# A minibinder interface on the inositol dehydrogenase IolU

The target is IolU, an NADP-dependent scyllo-inositol 2-dehydrogenase from Bacillota; the sequence may represent one domain. The site is a largely helical surface that mixes hydrophobic and charged side chains, bordered by loops. All structures and binding effects described here are computed, not measured.

Target sequence: MGDLKIIECNYSQYSSRYDAFKNGEVLPAFSPKAGGGALMDINIYNIHFVVGILGRPDSVKYLANVERGIDTSGILLLDYPGCKVVCIGAKDSAAPIRSLIQGDKGSVVLNGPPNLCDSFVVNMNGQTSQAMDKKVHPHRMYEEFREFAGMIEAKDFAKAKEMLEQSQVVMEIAEEALAGAGIVLG

Starting binder, 64 residues: MKSIYANFLAFFKDYMEKDTPEIRELFKKFIDLLKEFMKNGDEKERKAARRLYKFFKRRYPRYF

The two are predicted to dock like this:
């Protein structure tokens, strides 16, 4: 792929709970008090994916469709040195769910949610040493569940520490995004 | 790629909707692990663990 230039993630899935929300009900998925909303409930998977590739961004900007204090969809912009990222998450609309990674020597399309089975296909143009195939598969979610459960059961603090540090970066991005959009959870 | 697998927040969001006895028990042990980091972790680990603890208590209060 060469040097990464653009990453675009779209995780947009119409929620039946949005129908209830439009009719005046506030279920946990759309409740500020429950920590809901499109960013925390669906776009967070895009954020995890990007942070796993690029780490902590230089800046965060979130443009949200806000209804009754909660985001029903939004566009998150993450700024990295030399690489720009857009993460789209929606619960009030739908679109093909996929991610696009663009480099100066090639690109990759990842179909489906980045969190499903925590695997995806990565193909790079050019040299064979750049190619790595991973598939998103339902049985792989079970294997990943067992590995995570094993870490917790065994109290594998070294692995848990690594995961905790990554979660902190993701949470800081989310908190900055929500604050910039005037959304208060809690 | 590893971030989704390695991230406690994303993992439990995937599995909490299933609400099985196995997932409830694992979640309780996960909360105990967070408490361990809040007690014995370095400054960064304690701060991160407190953030996750507060989020999960807000989102899934039934399991606390």
């Amino acid at each position: 792929m060469g040097d990464l230039k653009i990453i675009e993630c779209n995780y947009s899935q119409y929620s039946s709970r949005y129908d209830a929300f439009k009719n005046g009900e506030v279920l946990p998925a759309f409740s500020p008090k429950a920590g809901g909303g499109a960013l925390m409930d669906i776009n967070i998977y895009n954020i995890h994916f990007v942070v796993g590739i690029l780490g902590r961004p230089d800046s965060v900007k979130y443009l949200a469709n806000v209804e009754r204090g909660i985001d029903t969809s939004g566009i998150l912009l993450l700024d990295y040195p030399g690489c720009k990222v857009v993460c789209i998450g929606a619960k009030d609309s739908a679109a093909p769910i996929r991610s696009l990674i663009q480099g100066d020597k090639g690109s990759v399309v990842l179909n489906g949610p980045p969190n499903l089975c925590d695997s995806f296909v990565v193909n790079m143009n050019g040299q064979t040493s750049q190619a790595m195939d991973k598939k998103v598969h339902p049985h792989r979610m079970y294997e990943e569940f067992r590995e995570f459960a094993g870490m917790i059961e065994a109290k594998d603090f070294a692995k848990a520490k690594e995961m905790l540090e990554q979660s902190q970066v993701v949470m800081e991005i989310a908190e900055e995004a929500l604050a910039g959009a005037g959304i208060v959870l809690g | 790629m590893k971030s989704i697998y390695a991230n406690f927040l994303a993992f439990f969001k995937d599995y909490m909707e299933k609400d099985t006895p196995e997932i409830r028990e694992l979640f309780k042990k996960f909360i105990d692990l967070l408490k361990e980091f809040m007690k014995n972790g370095d400054e960064k680990e304690r701060k991160a663990a407190r953030r996750l603890y507060k989020f999960f208590k807000r989102r899934y209060p039934r399991y606390f």

Each candidate carries substitutions in the binder and is compared with the reference, the best design so far.

## The N-terminal segment and helix 3

The M1E variant is predicted to bind less tightly than the reference. The binder's terminal methionine only grazes target F49 and I53, and the variant yields no reliable pose. A charge may suit these nonpolar neighbours poorly, but so marginal a contact explains little.

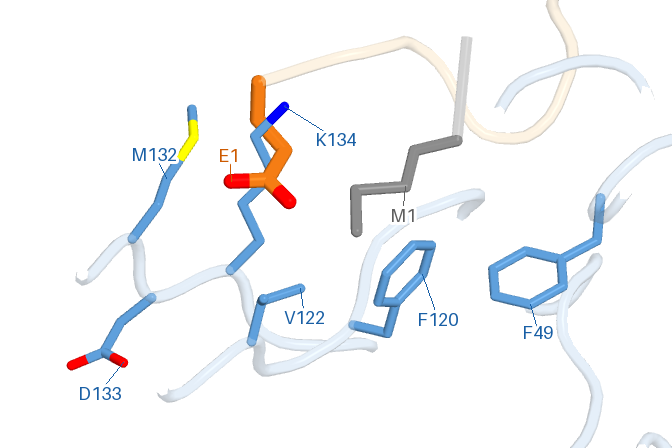
M1E overlaid on the earlier pose near target F49, F120 and V122, with the old side chain gray, the new one orange and target residues blue. The close-ups each come from a single predicted structure, whose polar contacts are dashed; the text counts only contacts that most of the models share.

In predicted binding, E45Y makes the binder far inferior to the reference. Binder E45, in helix 3, forms a salt bridge with target K161, despite lying near the like-charged target E165. Tyrosine cannot keep that charge pair, a plausible reason why no dependable pose emerges.

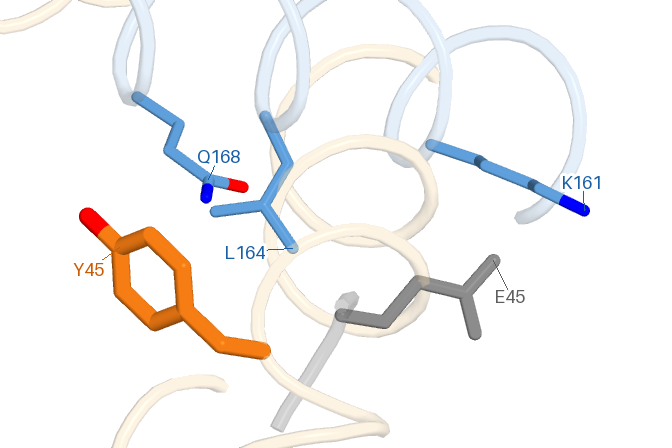
E45Y overlaid on the earlier pose beside target K161, L164 and Q168.

Introducing F8P gives tighter predicted binding. At the start of helix 1, the phenylalanine lies against target F148, M151, A160, M163 and L164, and its backbone hydrogen-bonds to S167. Proline keeps only F148 and M163, while binder F30 newly reaches target M163. The smaller footprint does not explain the gain, although proline often suits a helix's first turn. This candidate becomes the reference.

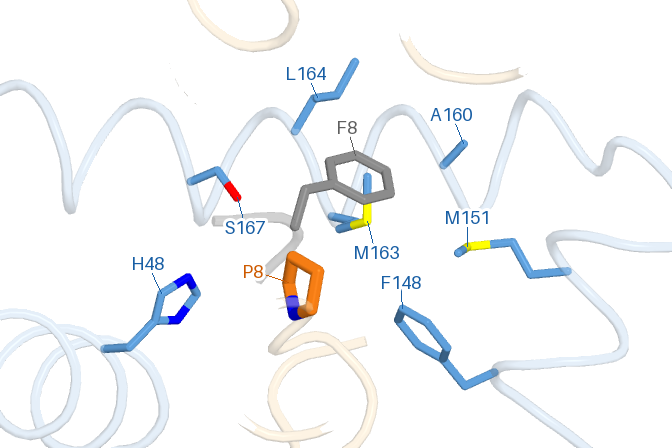
F8P among target F148, M151, M163 and L164.

When E43K is applied, predicted binding stays about the same. Neither side chain at this helix 3 position holds a steady target contact, which probably makes the charge reversal tolerable. It is not retained.

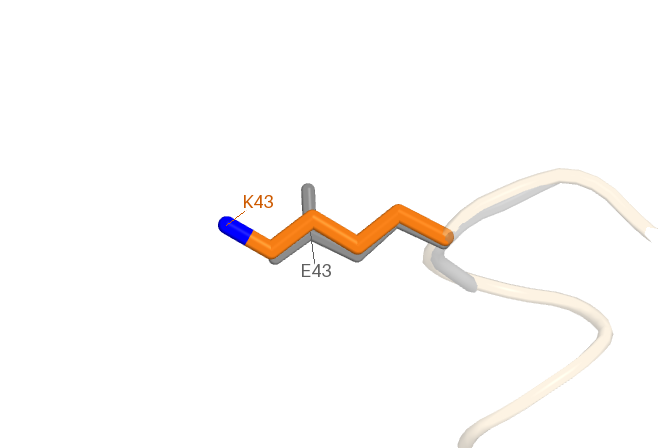
E43K with the old binder overlaid on the new pose and no target residue close enough to draw.

## The helices and the N-terminal loop

Introduced together, K13P and K44R are a predicted setback. Binder K13 rests on target Y45, a contact that proline loses. Binder K44 only brushes target Q168, whereas arginine sits near the positive target R56. Either a proline within helix 1 or charge repulsion could be responsible.

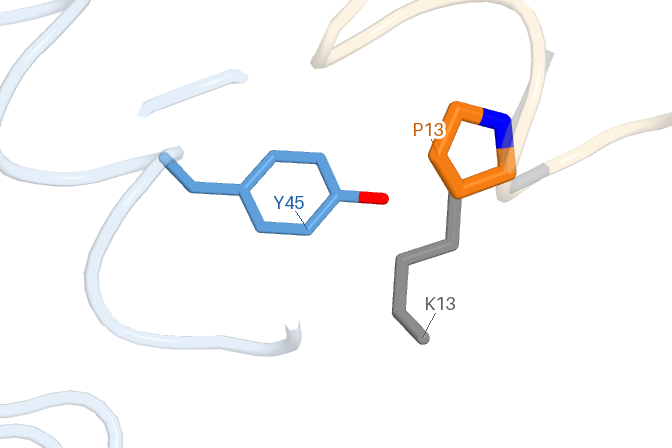
K13P near target Y45, with the old binder overlaid on the new pose.

The L26F and K44G variant is predicted to bind less tightly than the reference. In helix 2, leucine meets target A149, I152 and E153; phenylalanine trades E153 for F148, and binder I23 loses target F145. Glycine keeps the faint contact with target Q168. The bulky ring may disturb neighbouring packing, or glycine may loosen helix 3.

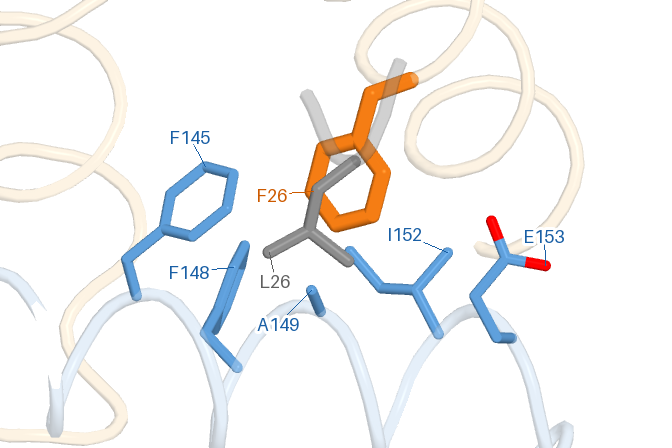
L26F beside target F145, F148, A149 and I152.

In predicted binding, I4L leaves the binder on par with the reference. This loop residue exchanges packing on target N115 for a glancing contact with E147, apparently a peripheral change. The reference keeps isoleucine.

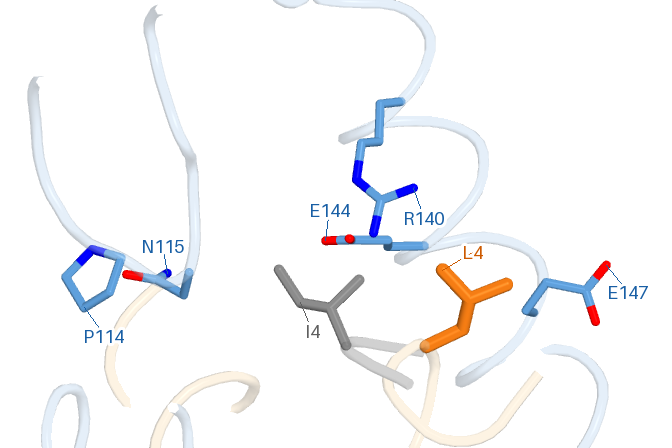
I4L near target P114, N115 and E147.

Introducing E36K with R59I gives looser predicted binding. Binder position 36 still touches target F157, but lysine brings a like charge near K155. Binder R59 pairs with target D41 and hydrogen-bonds to Y45; isoleucine instead lies against target A34, G35 and L185, and the pose shifts. Both substitutions plausibly worsen the charge match, and their effects cannot be separated.

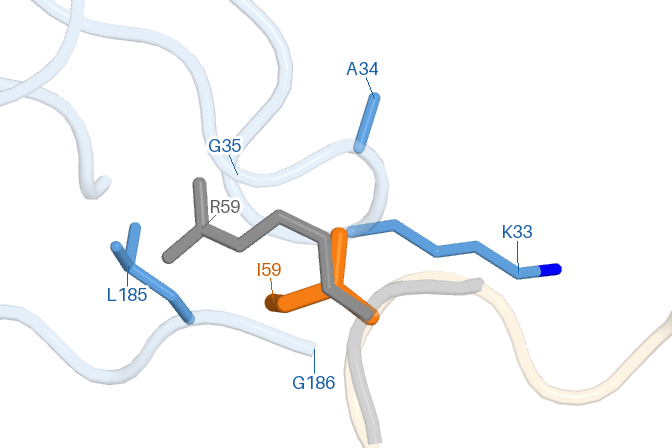
R59I beside target A34, G35 and L185, with the old binder overlaid on the new pose.

When L33P is applied, binding is expected to weaken greatly. The leucine nestles against target K155, F157 and A160, and the variant has no trustworthy pose. Proline probably both removes this packing and disrupts helix 2.

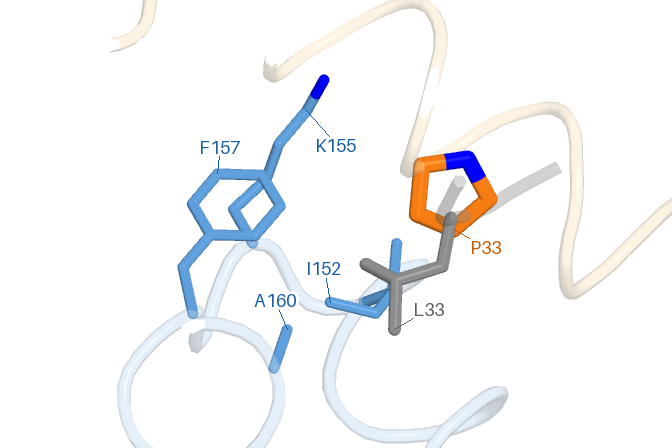
L33P near target K155, F157 and A160.

## The target's loops and aromatic patch

Introduced into helix 3, R58M is a predicted improvement. Arginine scarcely reaches target A34 and G35, whereas methionine settles against K33, A34, G35, L185 and G186. A flexible, uncharged side chain seems to suit this mostly nonpolar spot, and it also removes a positive charge near target K33. Elsewhere, binder D14 gains a hydrogen bond to target Y45, while binder N7 loses one to target H48. This candidate becomes the reference.

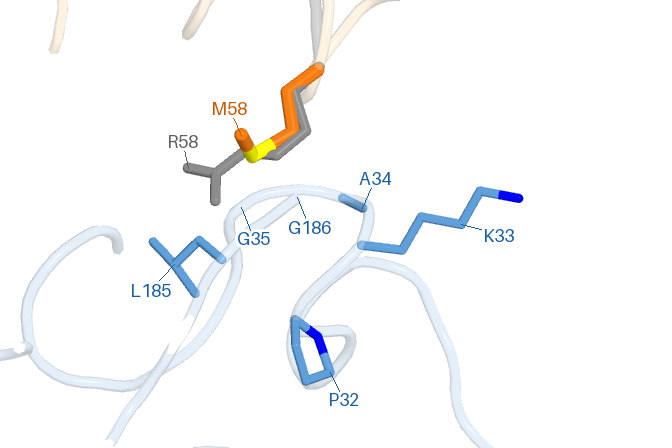
R58M beside target K33, A34, G35, L185 and G186, with the old binder overlaid on the new pose.

On this background, the I4L variant is predicted to bind about as tightly as the reference. Isoleucine now merely skims target H48, while leucine packs against F49, P114 and N115. The added contacts bring no clear benefit, and isoleucine stays.

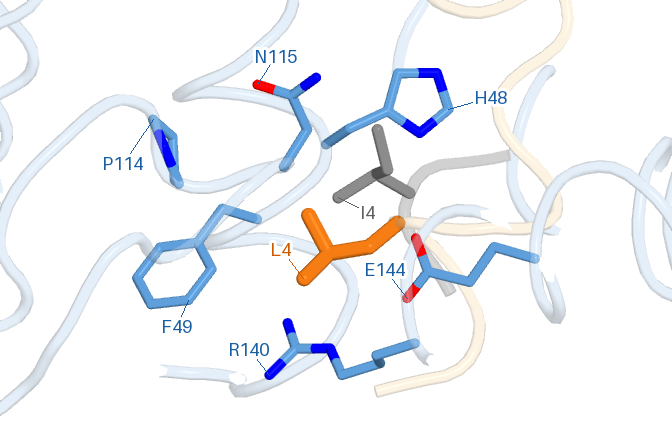
I4L near target H48, F49, P114 and N115.

In predicted binding, K29I with M58F makes the binder far inferior to the reference. Binder K29 loses its salt bridge to target E153, and the isoleucine meets F145 and F148 instead. Phenylalanine at binder position 58 keeps target G35, L185 and G186 but loses K33 and A34. The pose shifts, taking binder F11 off both target phenylalanines. The lost charge pair, the rigid ring or both may be at fault.

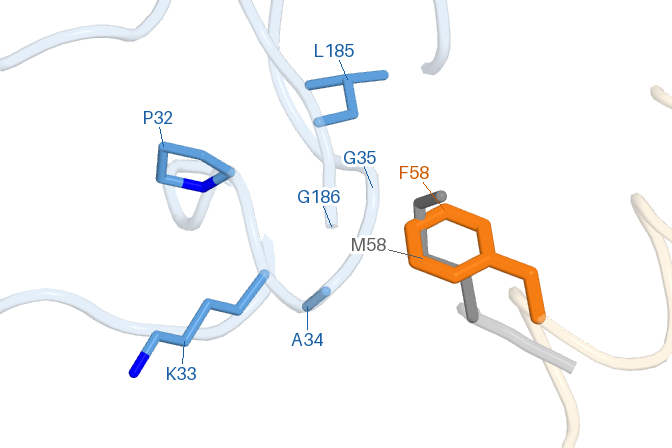
M58F near target K33, A34, G35, L185 and G186.

Introducing F11E with F30L gives looser predicted binding. Binder F11 packs against target F145 and F148; glutamate keeps only F148 and approaches the negative E144. Binder F30 spans target F148, I152 and M163, whereas leucine reaches only I152. Both substitutions thin the cover over this hydrophobic patch, which likely accounts for their joint cost.

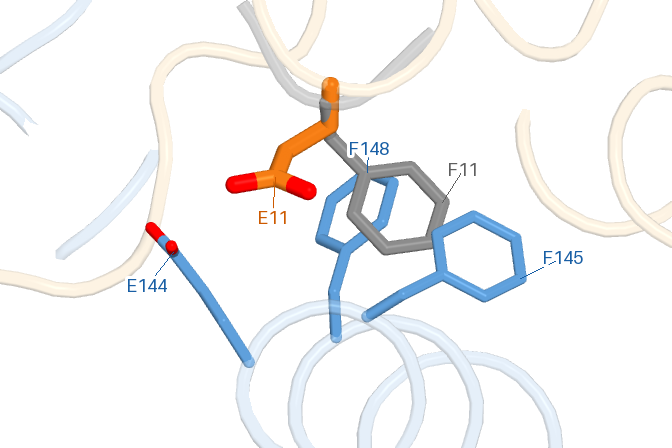
F11E beside target E144, F145 and F148.

## The edges of the site

When Y5A is applied, predicted binding remains about level. The loop tyrosine lies on target F148; alanine instead touches target Q166, and its backbone hydrogen-bonds to H48 and Q166. The new contacts may offset the lost ring. Tyrosine is kept.

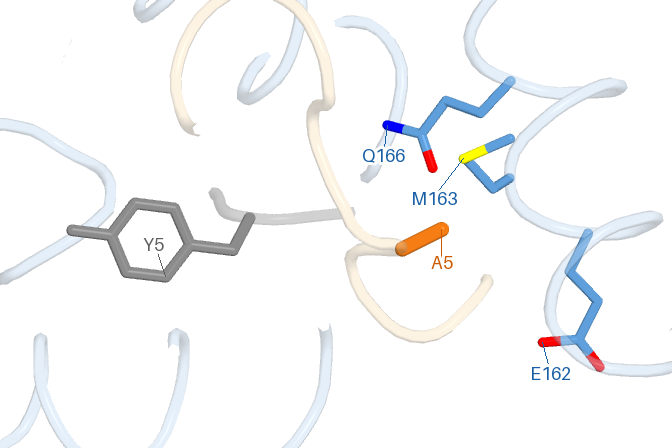
Y5A near target M163 and Q166, with the old binder overlaid on the new pose.

Introduced together, E17R and R51T are a predicted improvement. Binder position 17 has no steady target contact before or after. Binder R51 forms salt bridges with target E172 and E175; threonine gives these up, keeps the packing on M171 and hydrogen-bonds to Q168. Binder K47 now pairs with target E172, possibly compensating. The direct changes centre on position 51, but neither substitution is tested alone. Both are carried forward.

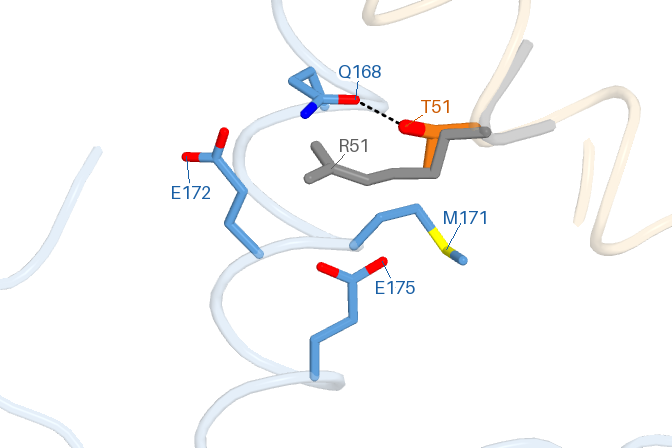
R51T among target Q168, M171, E172 and E175.

## The resulting interface

The best design combines F8P, E17R, R51T and R58M. It is predicted to bind far better than the starting binder, with a confidently modelled interface.

Final sequence: MKSIYANPLAFFKDYMRKDTPEIRELFKKFIDLLKEFMKNGDEKERKAARTLYKFFKMRYPRYF

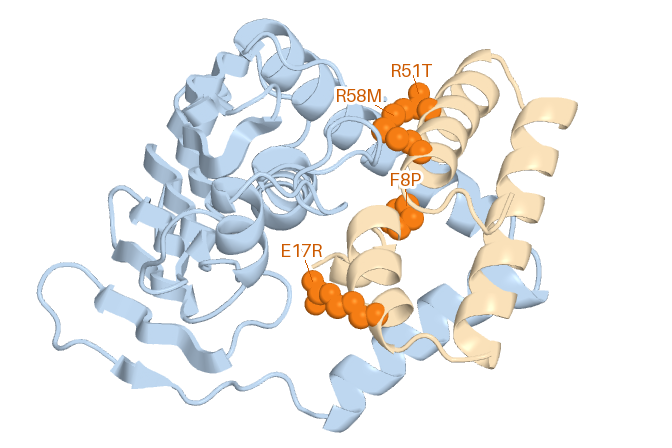
The final complex, with the target pale blue, the binder pale orange and the side chains that differ from the start shown as orange spheres.

The predictions favor a hydrophobic centre, with binder F11, L26 and F30 covering target F145, F148 and I152, and binder L33 and F37 meeting target F157. Proline suits binder position 8, and flexible, nonpolar methionine suits position 58 against the target's loops. Around this centre, they favor matched charges: binder E45 with target K161 and, on evidence from paired substitutions, binder K29 with target E153 and binder E36 with target K155. Binder R59 is also best kept, and small, polar T51 fits beside target Q168. Binder positions 4, 5 and 43 tolerate the changes tried.

The predictions argue against glutamate at the binder's N-terminus, tyrosine at position 45 and proline inside helix 2. Less directly, they discourage proline within helix 1, new aromatic rings at positions 26 and 58, and like charges facing target R56, E144 or K155.